User: The target is the phosphocarrier protein HPr from a Poribacteria bacterium: MATSNVPLLHRLSFRSGSEVMVEKTVTVQNVSGLDMQTAAMIAENSGRFQADIYLQQGSMRANAKSVMGVMMLAARRGSELTIIANGEDEEIAMVRMESLLTEAFEVEVTSP
The starting antibody Fv, with heavy (HC) and light (LC) chains each numbered sequentially: VH: EVQLQESGPSLVKPSQTLSLTCSVTGDSVTSGAWSWIRKFPGNKLEYMGYINSVGSAFYHPSLKSRISITRDTSKNQYYLQLNSVTTEDTATYYCARDQEEYWGQGTSVTVSS VL: DIVLTQSPATLSVTPGDSVSLSCRASQSLSLFLHWYQQKSHESPRLLIKYTNRSVSGIPSRFSGSGSGTDFTLSINSVETEDFGMYFCQQDFTSPETFGGGTKLEIK

Computed backbone of the complex, before any changes:
Amino acid sequence: MATSNVPLLHRLSFRSGSEVMVEKTVTVQNVSGLDMQTAAMIAENSGRFQADIYLQQGSMRANAKSVMGVMMLAARRGSELTIIANGEDEEIAMVRMESLLTEAFEVEVTSP
Amino acid sequence: EVQLQESGPSLVKPSQTLSLTCSVTGDSVTSGAWSWIRKFPGNKLEYMGYINSVGSAFYHPSLKSRISITRDTSKNQYYLQLNSVTTEDTATYYCARDQEEYWGQGTSVTVSS
Amino acid sequence: DIVLTQSPATLSVTPGDSVSLSCRASQSLSLFLHWYQQKSHESPRLLIKYTNRSVSGIPSRFSGSGSGTDFTLSINSVETEDFGMYFCQQDFTSPETFGGGTKLEIK
């Protein structure tokens, strides 16, 4: 897998001063968006990692390890969510979270 | 250096609640994910669940109706509670820091009349 | 639940032999497959994490490879201290699951 560049949000650049972090953006493409079952799945999977993991929608940021925090984003179809991971295992965490969210928010399409 | 130690009863009667404590030293119970794993007779391992750094717990679906994992940050301990036990719950129970090499010694629990 | 099938169930070898232990998953795990050793009367010991990443304090004769659904633990020149049980474990999909184990024993 080729490592793509880490997208830089201007707000993230001032948080730690010296810490390296990774971020990637996913788009909610499914009709149901971010529901309780998906929020619980996000919290369960993100909770295994040492890294701090956040989901950001515009100016709202949620701790991905908190079901209620994720639910408060209320992401709907068309929303962009930025995954932010910061910690010793941030790259492994991002691999998992990007895959998880891409699949969870995928438009439901029947293969030909 | 992180160390974990299980404690609790070695014998529990059917239908009762199994309660175990994991005492953690060398790191905070709020700094990661902390799991319970059991090993049945016959060497089968089962991941029971974990509690994460913000205090949320997640459980194996087959146990979800009768398991609880909680913590006490002031004592740096986390706990397993398994309700309505049967002889099939007889196992060695381990506490572990999830995704790490740190495991407790294990504690043998027998469910018998 | 993801089923992890380990083979062989038992592997009899002489110290100095090089061996490979197989773990096959019922669905893709990406890289989220880990290997543990458990000797009699001991707790499990993490050998390899994330398919092929080394763990501090583990001898370099242990290595991991594979991807997707097929994973291998290799032991280059088995030593007498290596005999015991070996388990693979996945944490890609909940619930986390373990393989049934491979017993490595002296021939």

Model: All structures and binding effects here are computed, not measured, and may be mistaken.

User: What happens to affinity with HC N52Q and LC N52S, V55E and E96D?

Model: Predicted affinity holds steady, so the start remains the parent. HC Gln52 keeps the hydrogen bond to the target's Lys65 backbone and adds one to Ala43, but leaves Gly47. The shorter LC Asp96 preserves the salt bridge to target Arg48. LC positions 52 and 55 make no lasting contact.

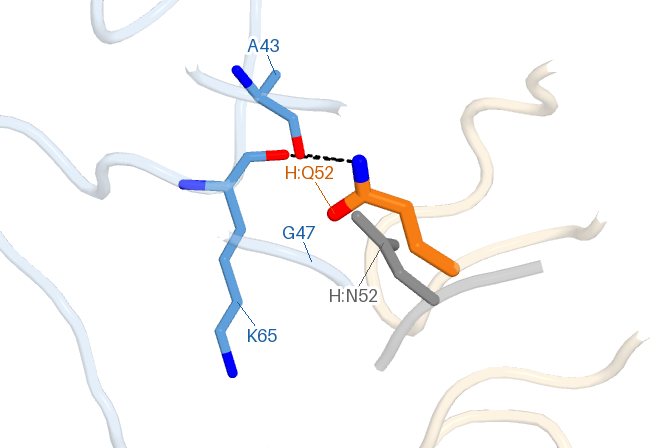
HC N52Q near target Ala43, Gly47 and Lys65, with the old side chain gray, the new orange and target residues blue. Dashes in these pictures mark polar contacts in a single prediction; the text goes by what most predictions agree on, which may be fewer bonds.

User: How does HC S53D with LC S30Q fare against the parent?

Model: About equally, as modelled. HC Asp53 forms a salt bridge with target Lys65 but sits near target Asp52, so attraction and repulsion may cancel. LC Gln30 adds a hydrogen bond to target Ser99.

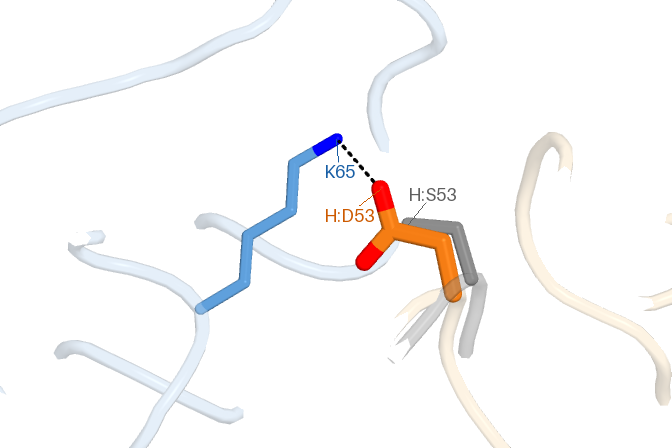
HC S53D beside target Lys65.

User: What's the verdict on HC Y50R and D98W?

Model: Unfavorable: weaker predicted binding. In the parent, HC Tyr50 lies against target Glu44, Gly47 and Arg48 and hydrogen-bonds to the Glu44 backbone; arginine holds none of this. HC Trp98 touches target Arg48 but cannot replace aspartate's salt bridge, and the pose shifts.

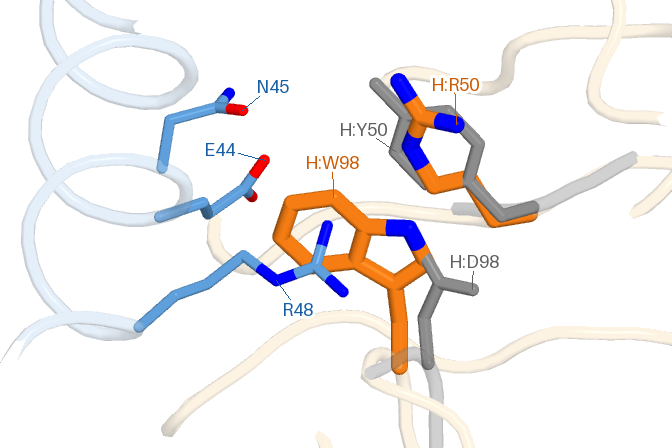
HC Y50R and D98W near target Glu44, Asn45 and Arg48, with the parent overlaid on the new pose.

User: Do HC Q99G and LC F92Y undermine what the parent does well?

Model: No, the variant is predicted to keep pace, and the parent stays. HC Gln99 only grazes the target, so glycine gives up little. LC Tyr92 retains phenylalanine's packing and backbone hydrogen bond with target Arg96, and adds a hydrogen bond to Ser99.

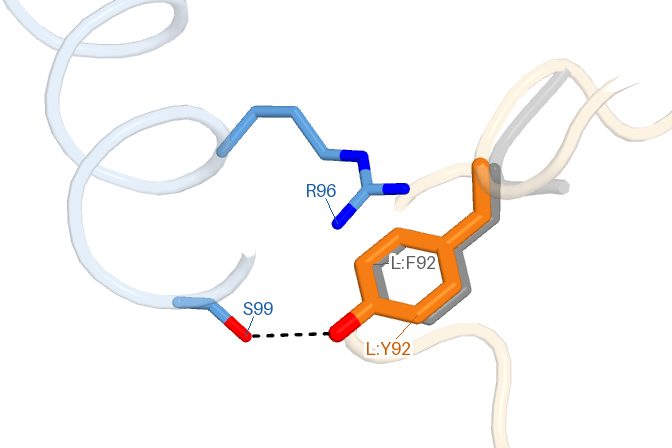
LC F92Y with target Arg96 and Ser99.

User: Do HC S56Q and F58K with LC Y50I and F92E push affinity up or down?

Model: Down, by prediction. Charged side chains replace rings at HC 58 and LC 92, losing their packing on target Ala43, Glu44 and Arg96. In the shifted pose, HC Gln56 merely brushes target Glu44, while LC Ile50 keeps target Ile92 and adds Val95.

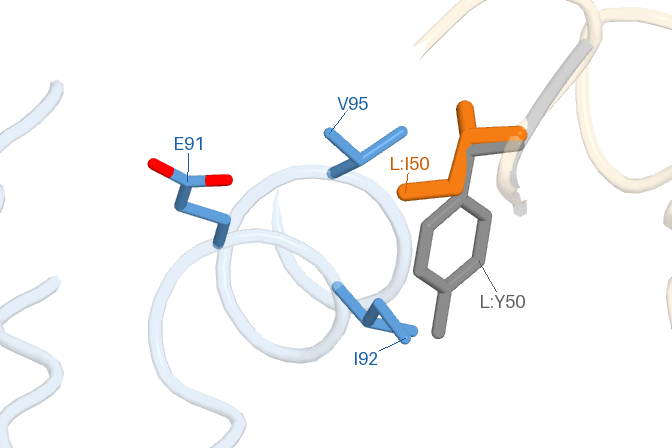
LC Y50I near target Glu91, Ile92 and Val95, with the parent overlaid on the new pose.

User: What do HC F58H and D98Y do to affinity?

Model: Computed affinity falls. HC His58 hydrogen-bonds to target Glu44 but leaves Ala43. HC Tyr98 rests on target Arg48 and Phe49, sacrificing the salt bridge. The binder moves, and HC Tyr50 and Asn52 lose their hydrogen bonds to the target backbone.

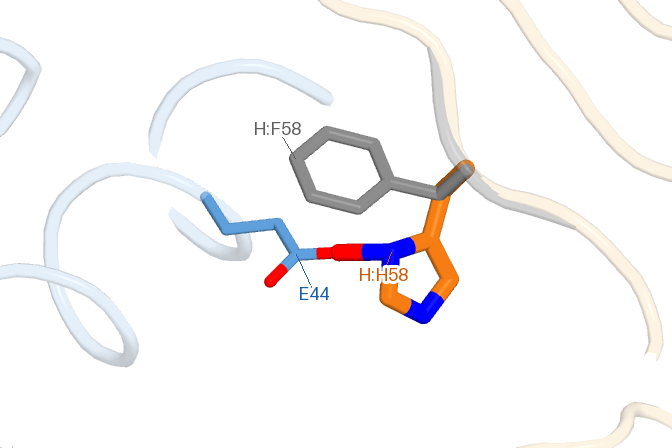
HC F58H beside target Glu44, with the parent overlaid on the new pose.

User: How does HC N52K with LC F32W compare?

Model: Far worse in the prediction, with no reliable pose to explain why. In the parent, HC Asn52 bonds to the target's Lys65 backbone, and LC Phe32 sits against target Phe49, Ile92 and Arg96. Lysine might be repelled, or tryptophan might be too bulky.

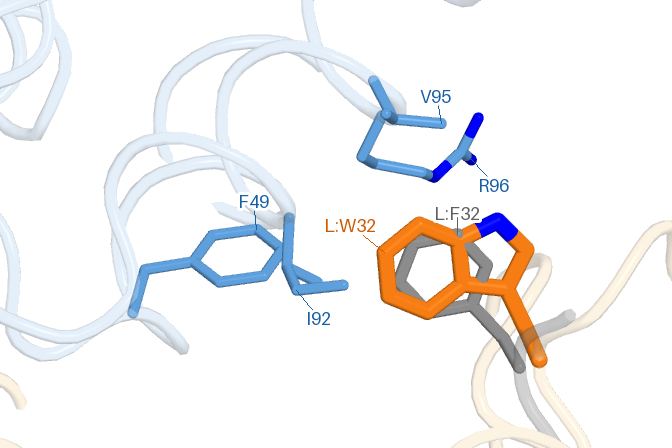
LC F32W near target Phe49, Ile92, Val95 and Arg96, with the variant overlaid on the parent's pose.

User: Your verdict on HC F58L with LC L31G, D91Y and F92M?

Model: Very unfavorable: much weaker predicted binding, and again no trustworthy pose. The edits remove two packing rings and LC Leu31, which covers target Ile92, and put bulk near target Arg48. No single edit can be blamed.

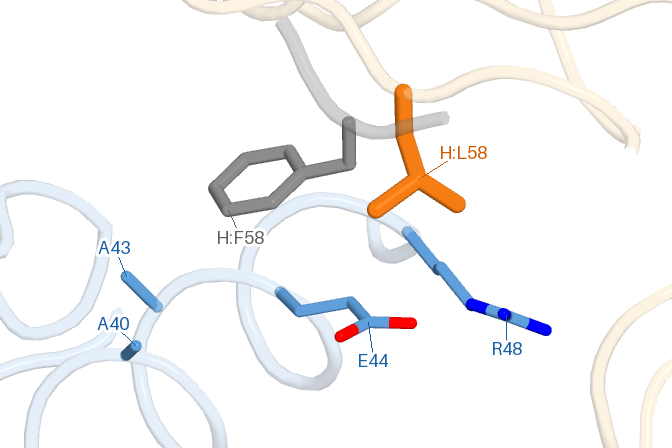
HC F58L near target Ala40, Ala43, Glu44 and Arg48.

User: Do HC N52T and S53A undercut the parent?

Model: Yes, severely, as modelled. HC Thr52 still touches target Gly47 but loses the hydrogen bond to the Lys65 backbone, perhaps for lack of reach. HC Ala53 drops a faint contact with that lysine. HC Tyr50 and Phe58 also lose some packing.

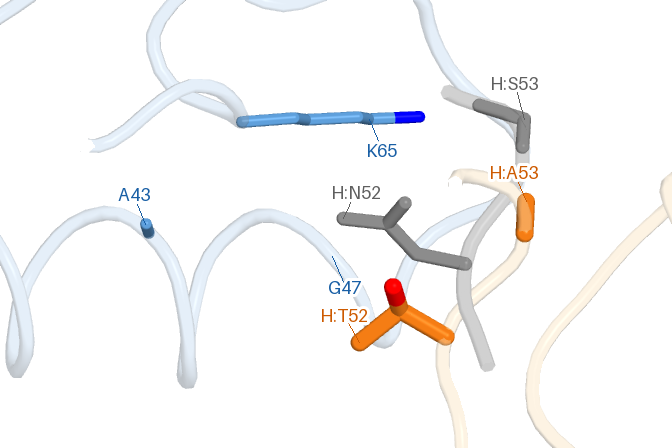
HC N52T and S53A near target Ala43, Gly47 and Lys65.

User: Which way do HC S53D and LC F92Y, T93R and E96D move affinity?

Model: Up, by prediction, and this becomes the parent. LC Arg93 forms a salt bridge with target Glu103, where threonine made no steady contact. LC Tyr92 and Asp96 maintain the links to target Arg96 and Arg48, and HC Asp53 only skims target Lys65. Those three edits appeared in neutral trials, which points to the arginine without isolating it.

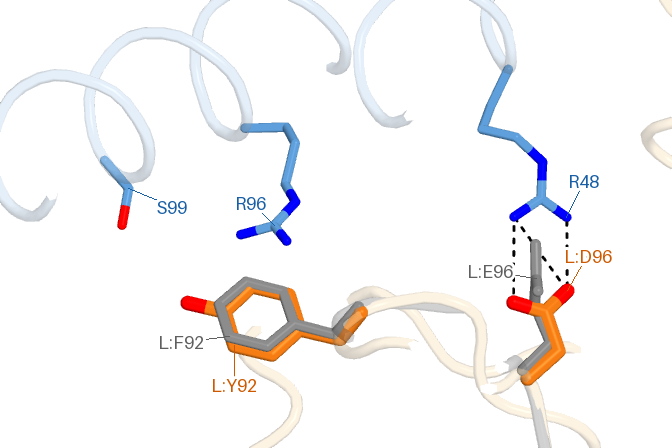
LC F92Y and E96D with target Arg48, Arg96 and Ser99.

User: What happens to affinity with HC V54G and LC Y50M, D91Y and Y92F?

Model: Predicted affinity falls sharply. HC Gly54 leaves the target, LC Met50 touches target Ile92 and Val95, and LC Tyr91 and Phe92 both make backbone hydrogen bonds to target Arg96. The likelier trouble is the shifted pose: HC Asn52 loses its hydrogen bond, and LC Phe32 leaves target Phe49 and Ile92.

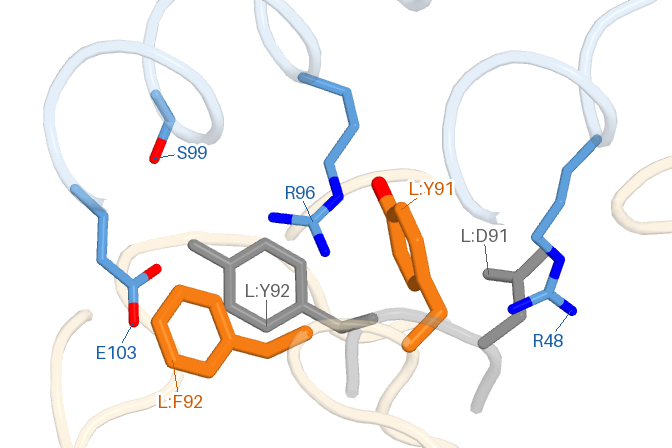
LC Y92F and D91Y near target Arg48, Arg96, Ser99 and Glu103.

User: How does HC V54I with LC S30Q fare?

Model: Better, as computed, and both edits carry forward. Valine at HC 54 hardly reaches the target, whereas the larger isoleucine settles on target Ser66. LC Gln30 only brushes target Val95 and Ser99, so the isoleucine is the more plausible contributor.

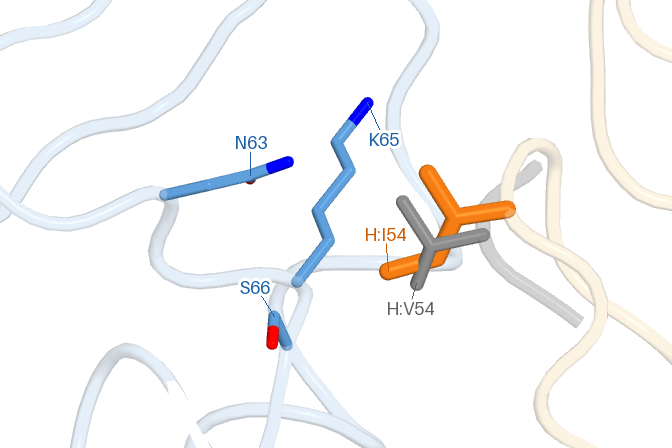
HC V54I near target Asn63, Lys65 and Ser66.

User: What's the verdict on HC N52R, D53G and F58Y with LC R53W?

Model: Strongly unfavorable: far weaker predicted binding. HC Arg52 touches target Gly47 but loses the Lys65 backbone bond, and HC Gly53 contacts nothing steadily. HC Tyr58 keeps target Glu44 but gives up Ala43 and Val67. LC Trp53 still covers target Ile92, though the pose moves.

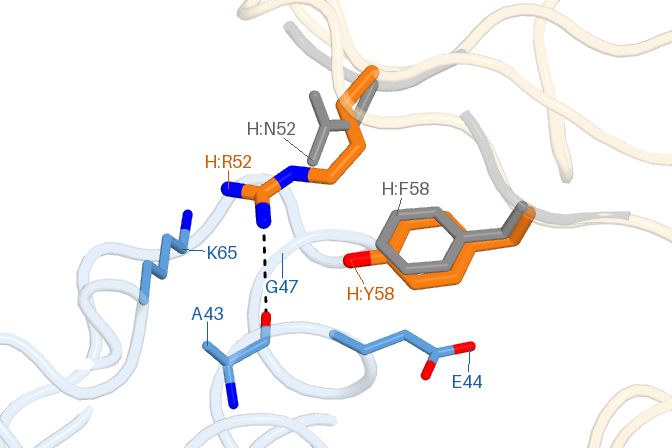
HC F58Y and N52R near target Ala43, Glu44, Gly47 and Lys65, with the parent overlaid on the new pose.

User: Do HC Y50G and Q99L undermine the parent?

Model: Yes, in the prediction. Glycine erases all of HC Tyr50's contacts with the target helix, and HC Leu99 loses the packing that glutamine makes on target Arg48 in this parent. HC Asn52's hydrogen bond goes too, so the ring may help position its neighbors.

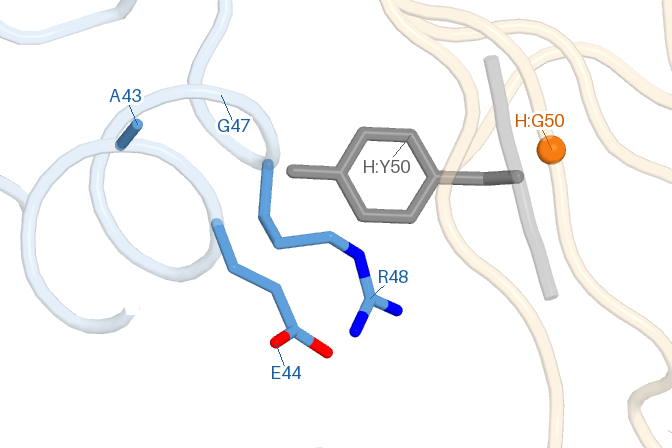
HC Y50G near target Ala43, Glu44, Gly47 and Arg48.

User: Do HC S56Q and Q99G send affinity up or down?

Model: Up, as modelled, making this the new parent. Serine at HC 56 has no lasting contact, but the longer glutamine lies against target Ser66 and hydrogen-bonds to the Val67 backbone. That probably outweighs the packing on target Arg48 lost with HC Gly99.

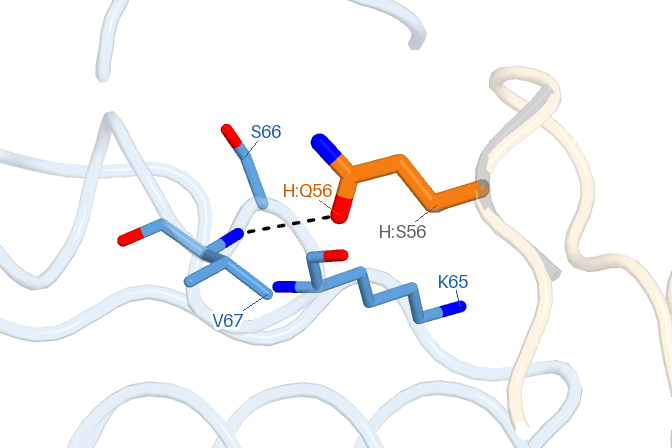
HC S56Q with target Lys65, Ser66 and Val67.

User: How does affinity respond to HC Y50I and LC Y92E?

Model: It is predicted to fall. HC Ile50 retains only target Arg48 and has no hydroxyl for the Glu44 backbone. LC Glu92 gains a salt bridge to target Arg96 but loses the ring's packing and the Ser99 hydrogen bond. Charge pairing apparently cannot make up for both rings.

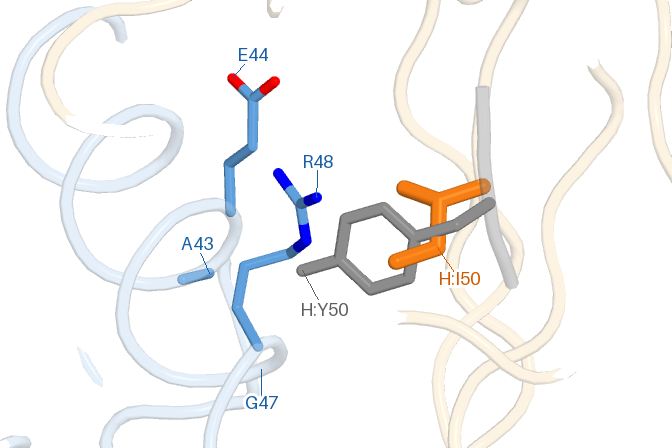
HC Y50I near target Ala43, Glu44, Gly47 and Arg48.

User: How does HC N52W with LC R93T compare with the parent?

Model: It fares worse, by prediction. HC Trp52 keeps the bond to the target's Lys65 backbone and adds packing on Ala43, Glu44 and Gly47, but seems to crowd HC Tyr50 and Phe58, which lose contacts. LC Thr93 forfeits the salt bridge to target Glu103.

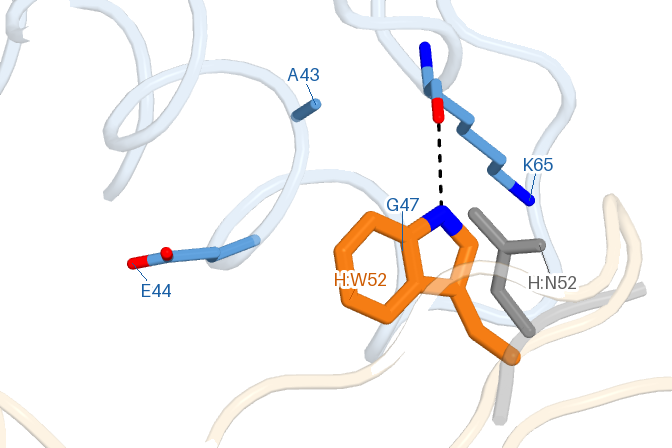
HC N52W with target Ala43, Glu44, Gly47 and Lys65.

User: And the verdict on LC Y50Q and D91Y?

Model: Indifferent: no real predicted change, so the parent stays. LC Gln50 rests on target Ile92 as tyrosine does, and LC Tyr91, like aspartate, only grazes target Arg48. This suggests D91Y need not explain the earlier losses.

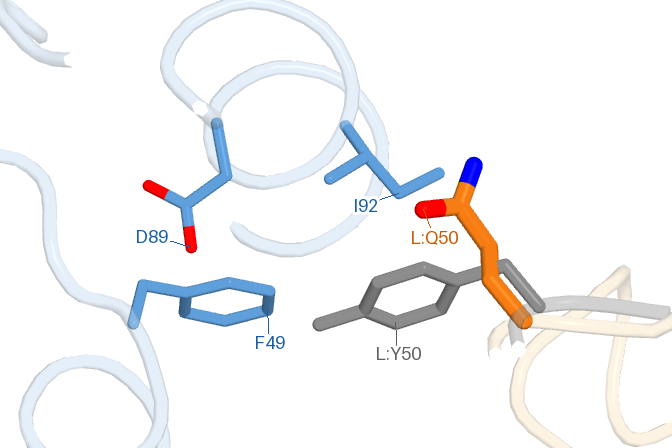
LC Y50Q near target Phe49, Asp89 and Ile92.

User: Which design is best overall?

Model: The one carrying HC S53D, V54I, S56Q and Q99G with LC S30Q, F92Y, T93R and E96D. It has a confident modelled interface and is predicted to bind far better than the start.
Its sequence is: VH: EVQLQESGPSLVKPSQTLSLTCSVTGDSVTSGAWSWIRKFPGNKLEYMGYINDIGQAFYHPSLKSRISITRDTSKNQYYLQLNSVTTEDTATYYCARDGEEYWGQGTSVTVSS VL: DIVLTQSPATLSVTPGDSVSLSCRASQSLQLFLHWYQQKSHESPRLLIKYTNRSVSGIPSRFSGSGSGTDFTLSINSVETEDFGMYFCQQDYRSPDTFGGGTKLEIK

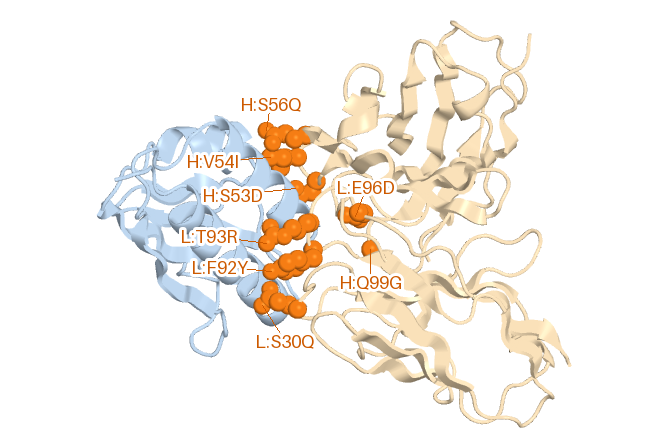
The final complex, with the target pale blue, the binder pale orange and side chains differing from the start as orange spheres.

User: What does this target want from a binder?

Model: The predictions favor acids at HC 98 and LC 96 around target Arg48, with HC Tyr50 and Phe58 against the helix bearing Glu44. Along the target's Lys65 to Val67 stretch, they favor an amide at HC 52 and the added reach of HC Ile54 and Gln56. On the helix bearing target Ile92 and Arg96, they favor nonpolar packing from LC Leu31 and Phe32, a ring at LC 92, and LC Arg93 to pair with target Glu103. LC 50, LC 91 and HC 99 look more tolerant.

Although the edits always come in combination, the predictions argue against replacing the rings at HC 50 and 58, putting an aromatic at HC 98 or glutamate at LC 92, and using threonine, tryptophan or a basic residue at HC 52.